# Side-chain changes in a minibinder against a Parcubacteria glycosidase

## The starting design and how it sits

The starting design is a 66-residue minibinder that lays its third helix across a loop-rich surface of a glycosidase from the Parcubacteria group. All structures and binding effects described here are predicted by computation, not measured.

Target sequence: MAVQLERFSTNPIAVPTTNWWECRAVFNAGVAYYQDKIHLLYRAIGKDGASRFGLAISHDGIHIDERTLVPLIESDYDDPYERCGCEDPRITYIEGVYHILYTAASMYPGSNRISEKAPWRTRVARITTTNFKTFQRHGLVFSDEIDDKDAALFPQKINGKYYIFHRRDLAMVLASSTDLQHWQEEGRILEPTQEGWQNDRVGIGAPPILTELGWLIIYHARDRQEVYRLGVLVVDAKNPSRIVAQLTEPILEPSEPYERIGVVRNVVFTCGLVELGADYLIYYGGADKVLAGSRISKVTLINALRKSAVSK

Starting binder sequence: MTFFEFYEYAIELTVEKYLSGEVKTDEEAIEEMEKLIDKVPKDSEDYKAYKRIIMMAVDMANYLLN

Predicted starting complex, target first:
């Protein structure tokens, strides 16, 4: 049987408002627990066409209890790497600190053209907080050489090192660090396939979460028809470069109106997952316009992954 | 005029001003484009949006000129 995420009956859980900074789209939320409530740090697009982050808080993970009236984190107009927006945040809690990895958007200088199709420059940047009220910017995580996006930290060290996934050259790549400042590339862990639903690009969705099978990874894939879907795999608990299980079919693909029609057609895209009791809750953007949620039983997902384990 | 139409107009005008030599730096270009919104209240949300759009238009103009 195919494994599918169960959509919330109340989807979309957040939509654009008349507030100028989020009036075009609210989607792609990073998620964390803080003070026993689920915090959804969502991407918002306003009148200016640029992205920033708003905050929605939920006690049950399904219904939004409160939502900011102004951006929680505005993009830094004076930073040449993020002056066109802050996008697609992933939140990882490590030893008392929430690490927010996000895509800083800007334009390439004319004398430094890298893409014939677009002037857009993307880099991975990091913000930290302990309280979701005050924030510290740390700038670019990786070298300023090529486009980079869709990054997520592992929530703990593995064999003395921190690990991060990010997306370069359309693939999921892994890097390690002893100090969260200097990164060594470890290699390409998942690549686009020749055929099928992952044949254009793949990247990490939600930050890794530890299970009895290893690190659970929800990831996104785009095909050549520009449809975004979610997949799932597991990497080894002690060797995060090694895939030990993977489902061959997507666990979510666009089917609801709010996923098929919006700013971008046919998109489901996740930046965050939390555990709630016996379930995983996976939040996702629909058609780059709205925020939605889904759930799956931990036992159901783990059993499916156990059956699909690679012999290695 | 929509914000997107303003963006396209600001790009075109910035390119013209660079080519004529009327502006020579990004700061000069931004200052010149801000004249287009001098009647928009500076404490308004629309002003904030226009300021971002002007910065992006100047960046795009520089990309196109190089």

Early in helix 3, binder Glu45 rests against target Trp20. Binder Asp46 forms a salt bridge with target Lys47, which also meets Phe3 from the binder's N-terminal loop. Binder Ala49 and Ile53 lie against target Asp48.

Binder Arg52 forms salt bridges with target Asp48 and Glu74, touches target Ala50, and hydrogen-bonds to target Ser75 and the backbone of target Arg83. It also sits near a like charge, the target's own Arg52.

Farther along, binder Met55 leans on target Tyr77 and Arg83, binder Met56 on target Cys84, and binder Met60 on target Pro119. Binder Asp59 pairs with target Arg83 and touches target Met107. Binder Tyr63 fits against target Gly110, Arg113 and Pro119, hydrogen-bonding to that arginine, and binder Asn66 ends the chain against target Gly110.

## Mutant 1: D59F + Y63K

Against the starting design, D59F + Y63K has a negative predicted effect. Phenylalanine cannot make binder Asp59's salt bridge to target Arg83, and lysine replaces binder Tyr63's ring with a positive charge that could lie near target Arg113. Either change may be responsible, but the mutant cannot be placed reliably on the target, so both explanations are inferences.

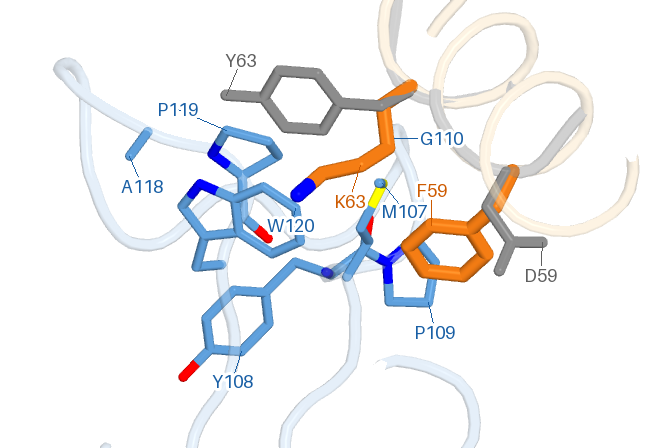
Y63K + D59F is overlaid on the earlier pose, with old side chains in gray, new ones in orange, and target residues including Met107, Gly110 and Pro119 in blue. These views use one predicted model apiece and draw its polar contacts as dashes; the text goes by what most predictions agree on, which may be fewer bonds.

## Mutant 2: M60G + N66T

The predicted effect of M60G + N66T is negative. Binder Met60 covers target Pro119 in the starting design, while binder Asn66 meets target Gly110. Glycine offers no side chain for packing and tends to destabilize helices, which makes it a plausible cause. However, the mutant's binding geometry is uncertain, and the threonine may contribute.

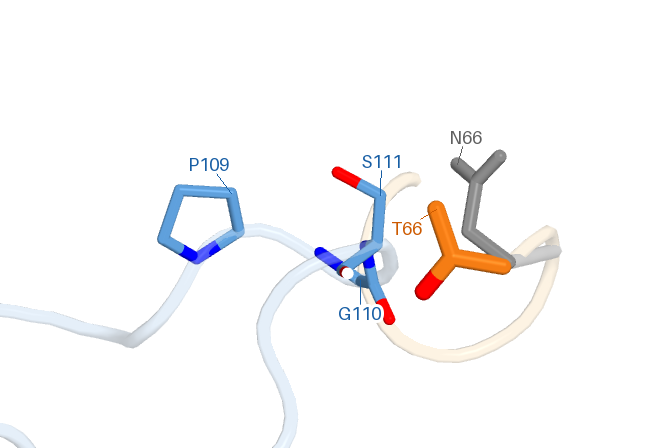
N66T is superimposed on the earlier pose beside target Pro109, Gly110 and Ser111.

## Mutant 3: R52F + D59F

R52F + D59F gives a negative predicted effect. Both changes remove a binder charge that complements the target: Arg52 faces the target's acidic Asp48 and Glu74, and Asp59 faces its basic Arg83. No dependable complex emerges, probably because nonpolar rings cannot satisfy those charged partners.

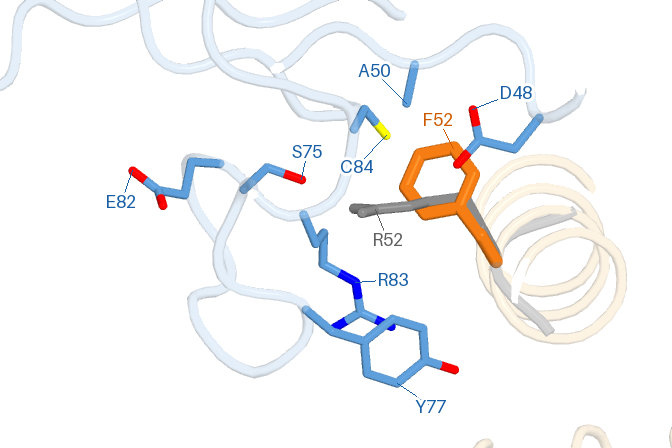
R52F is laid onto the earlier pose among target Asp48, Ser75, Tyr77 and Arg83.

## Mutant 4: F3I + D59G

For F3I + D59G, the predicted effect is negative. Isoleucine replaces the binder ring that lies on target Lys47, and glycine removes the carboxylate that pairs with target Arg83. The new contacts cannot be assigned with confidence. Binder Asp59 has now been lost in three unfavorable mutants, which suggests that it matters, although each also carries another change.

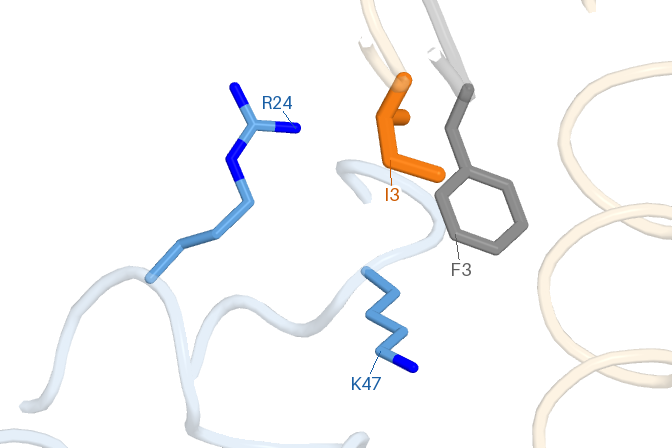
F3I is shown with target Arg24 and Lys47.

## Mutant 5: N62H + Y63H

With N62H + Y63H the predicted effect is negative, and the starting design remains the running best. Binder Asn62 only grazes target Gly110, whereas binder Tyr63 engages target Gly110, Arg113 and Pro119. A smaller histidine ring may fail to span the tyrosine's site, though this mutant's placement is too uncertain to confirm that.

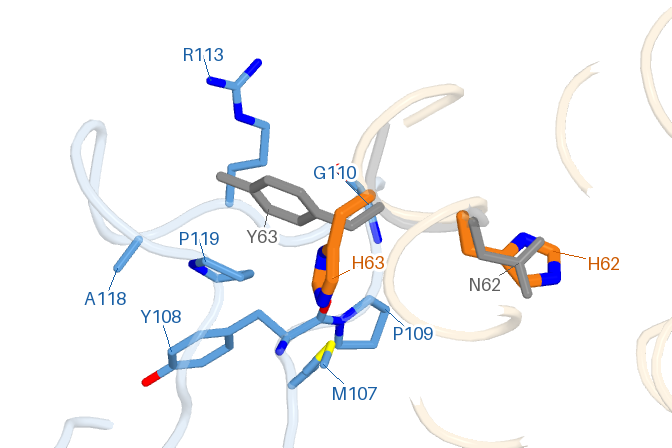
Y63H + N62H is overlaid on the earlier pose near target Gly110, Arg113 and Pro119.

## Mutant 6: E45D

E45D has a large positive predicted effect and becomes the running best. Binder Asp45 keeps the negative charge on a side chain one methylene shorter, and it rests on target Trp20 just as the glutamate does. At the far end of the helix, binder Tyr63 gains contact with target Tyr108.

The shorter side chain may let the whole helix settle differently, but the local contacts do not explain so large a gain. Even a conservative change deserves a look along the entire interface.

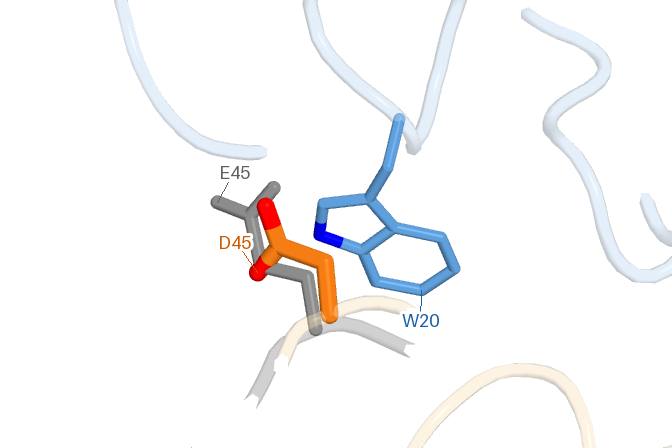
E45D is shown next to target Trp20.

## Mutant 7: K48W + N66L

Added to the E45D design, K48W + N66L has a strongly negative predicted effect. In the running best, binder Lys48 lies against target Trp20, and binder Asn66 skims target Pro109, Gly110 and Ser111. A bulky indole might crowd target Trp20, or leucine might suit the loop's edge poorly. Without a trustworthy model of the complex, these possibilities stay open.

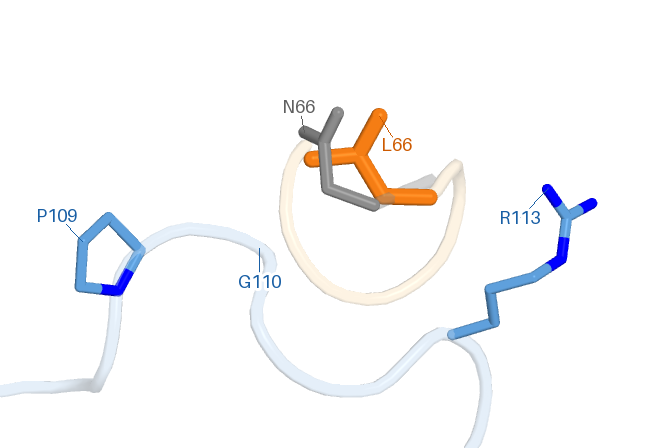
N66L appears with target Pro109, Gly110 and Arg113.

## Mutant 8: M55T

The predicted effect of M55T is large and negative. Binder Met55 presses against target Arg83 in the running best; Thr55 instead touches target Tyr77 and hydrogen-bonds to it. Meanwhile, binder Tyr63 loses its packing against target Tyr108 and Gly110.

Threonine is short, branched close to the backbone and less suited to helices. The likely lesson is that a new hydrogen bond need not repay the loss of methionine's reach and packing.

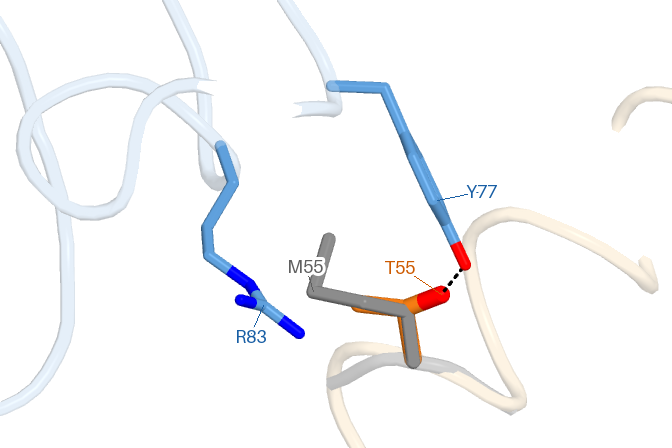
M55T is shown with target Tyr77 and Arg83.

## Mutant 9: F3D + N62M

F3D + N62M produces a strongly negative predicted effect. Binder Asp3 keeps the phenylalanine's contact with target Lys47 and adds a salt bridge to target Arg24. Binder position 62 stays peripheral, brushing target Gly110 instead of Pro109. Elsewhere, binder Ala49 gains target Trp20, while binder Tyr63 loses target Tyr108.

Losing the phenyl ring or the distant tyrosine contact may outweigh the new charge pair, but the cost cannot be assigned to either change alone.

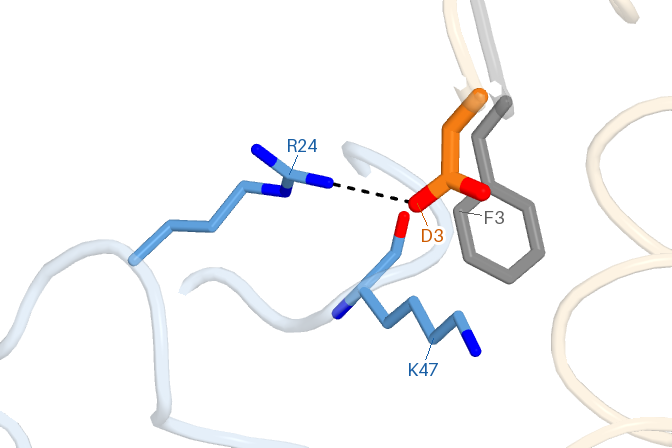
F3D is drawn beside target Arg24 and Lys47.

## Mutant 10: M56L

M56L alone has a large negative predicted effect. Binder Met56 sits against target Cys84 in the middle of the interface, and with leucine there the binder has no well-defined placement. Both residues are hydrophobic, so shape is the probable reason: a flexible, unbranched chain may fit where a forked one cannot.

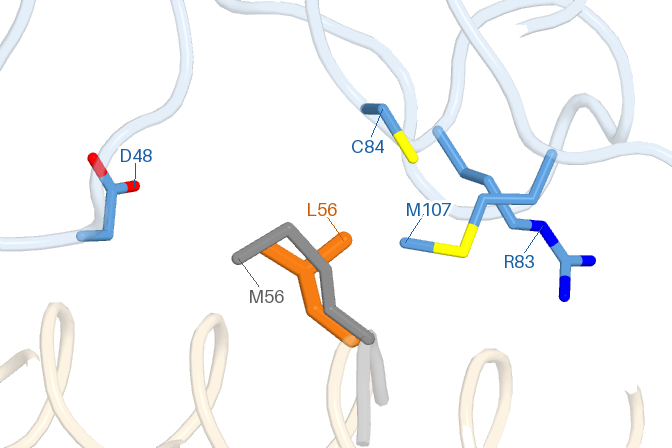
M56L is shown among target Asp48, Arg83, Cys84 and Met107.

## Mutant 11: R52F + M56L

The predicted effect of R52F + M56L is strongly negative, leaving the E45D design as the running best. The binder gives up the arginine that bridges target Asp48 and Glu74 as well as the methionine on target Cys84, and no reliable arrangement results. Because M56L is already very costly alone, this mutant says little about R52F itself.

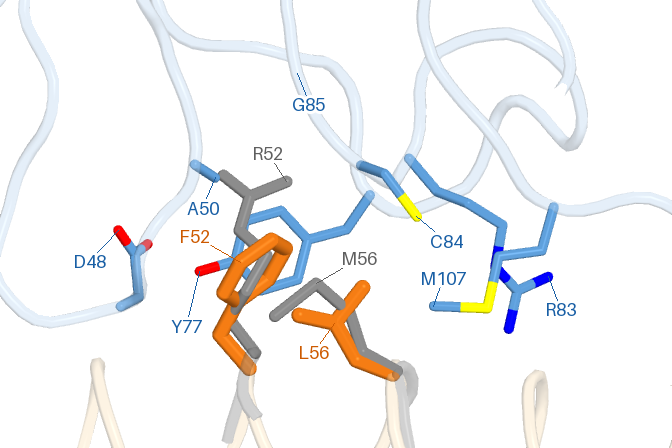
R52F + M56L is superimposed on the earlier pose near target Asp48, Ala50, Arg83 and Cys84.

## Mutant 12: I11T + E31A

I11T + E31A has a positive predicted effect, and both changes join E45D in the running best. Binder position 11 lies in helix 1 and position 31 in helix 2, and neither holds a consistent contact with the target before or after. The contacts therefore do not explain the gain. An influence on the binder's own fold is possible, since alanine favors helices.

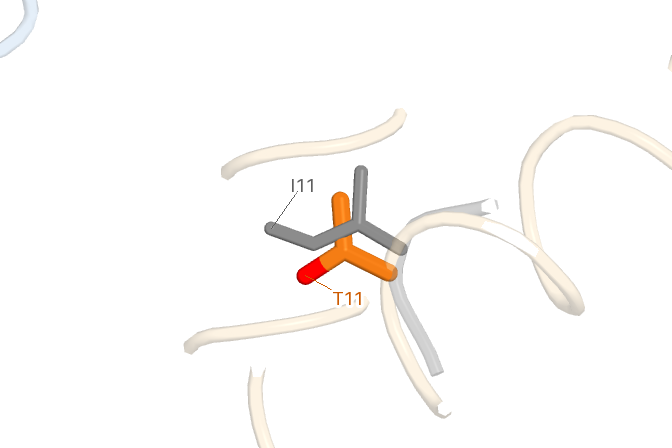
I11T is shown with no target residue close enough to draw.

## Mutant 13: F4D + Y7P

For F4D + Y7P the predicted effect is positive, so this pair is carried forward too. Binder Phe4 has no lasting target partner, but Asp4 forms a salt bridge with target Arg24. In helix 1, binder Tyr7 lightly touches target Met107, a contact that Pro7 lacks.

The new charge pair is an appealing explanation, and unlike F3D, this change reaches target Arg24 while preserving binder Phe3. The proline arrives at the same time, however, and may contribute.

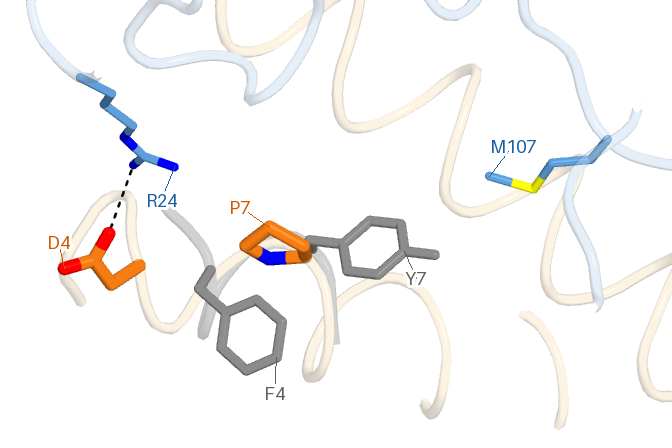
F4D + Y7P is shown with target Arg24 and Met107.

## Mutant 14: D45M + M55Q

Relative to the new running best, D45M + M55Q has a large negative predicted effect. Binder Met45 still meets target Trp20, but binder Ala49 no longer does. Binder Gln55 keeps the methionine's contact with target Arg83 and loses the one with target Tyr77. A polar amide may be a poor substitute for methionine's nonpolar tip, although losing binder Asp45 could matter as much.

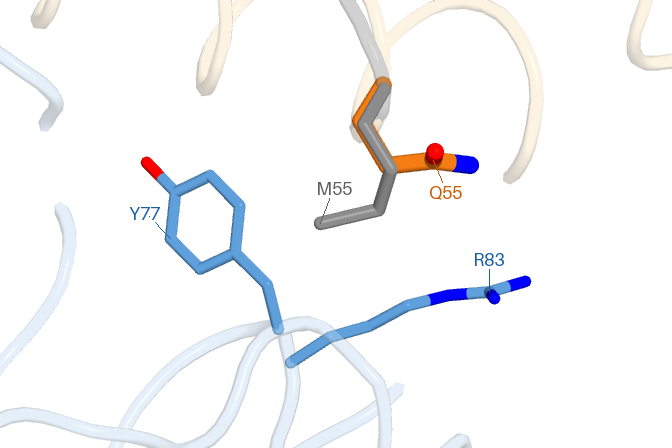
M55Q appears alongside target Tyr77 and Arg83.

## Mutant 15: R52F + M55Y

R52F + M55Y gives a strongly negative predicted effect and is not kept. Phenylalanine cannot reproduce binder Arg52's salt bridges and hydrogen bonds, and tyrosine puts a rigid ring where binder Met55 lies against target Tyr77 and Arg83. Lost polar pairing and crowding are both plausible, but the mutant's position on the target is unresolved.

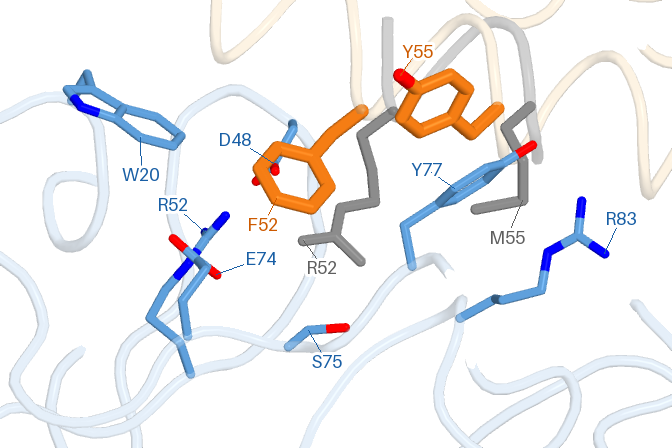
R52F + M55Y is shown with target residues including Asp48, Glu74, Tyr77 and Arg83.

## The best design

The overall best is mutant 13, which carries F4D + Y7P + I11T + E31A + E45D. Its predicted binding is far better than the starting design's, and its interface is modelled with confidence.

Final binder sequence: MTFDEFPEYATELTVEKYLSGEVKTDEEAIAEMEKLIDKVPKDSDDYKAYKRIIMMAVDMANYLLN

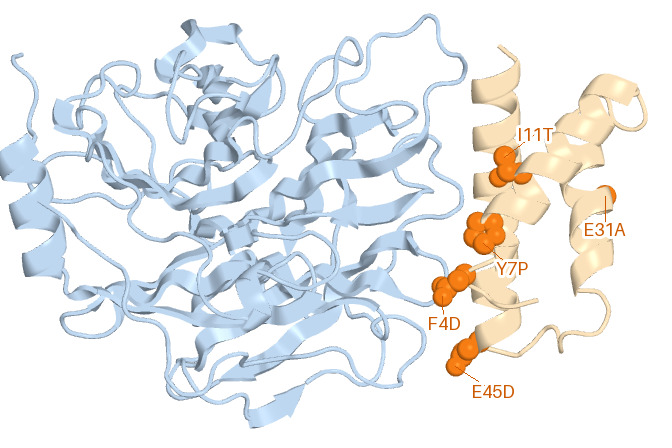
The whole final complex shows the target in pale blue and the binder in pale orange, with side chains that differ from the start as orange spheres.

## What this target wants from a binder

The predictions favor a helix that combines matched charges with flexible nonpolar side chains. The clearest evidence comes from single changes. Binder position 45, beside target Trp20, prefers aspartate to glutamate. Methionine is favored over threonine at binder position 55, against target Tyr77 and Arg83, and over leucine at position 56, against target Cys84.

Paired changes give less direct support for the rest. They favor binder Arg52 facing target Asp48 and Glu74, binder Asp59 facing target Arg83, and binder Asp4 facing target Arg24. For packing, they favor binder Phe3 on target Lys47, binder Met60 on target Met107 and Pro119, and binder Tyr63 against target Tyr108, Gly110 and Pro119.

The predictions argue against trading the helix's charged residues for aromatic rings, putting glycine on its binding face, or replacing its central methionines with branched or polar side chains. They favor adding a polar contact where the existing packing can stay intact.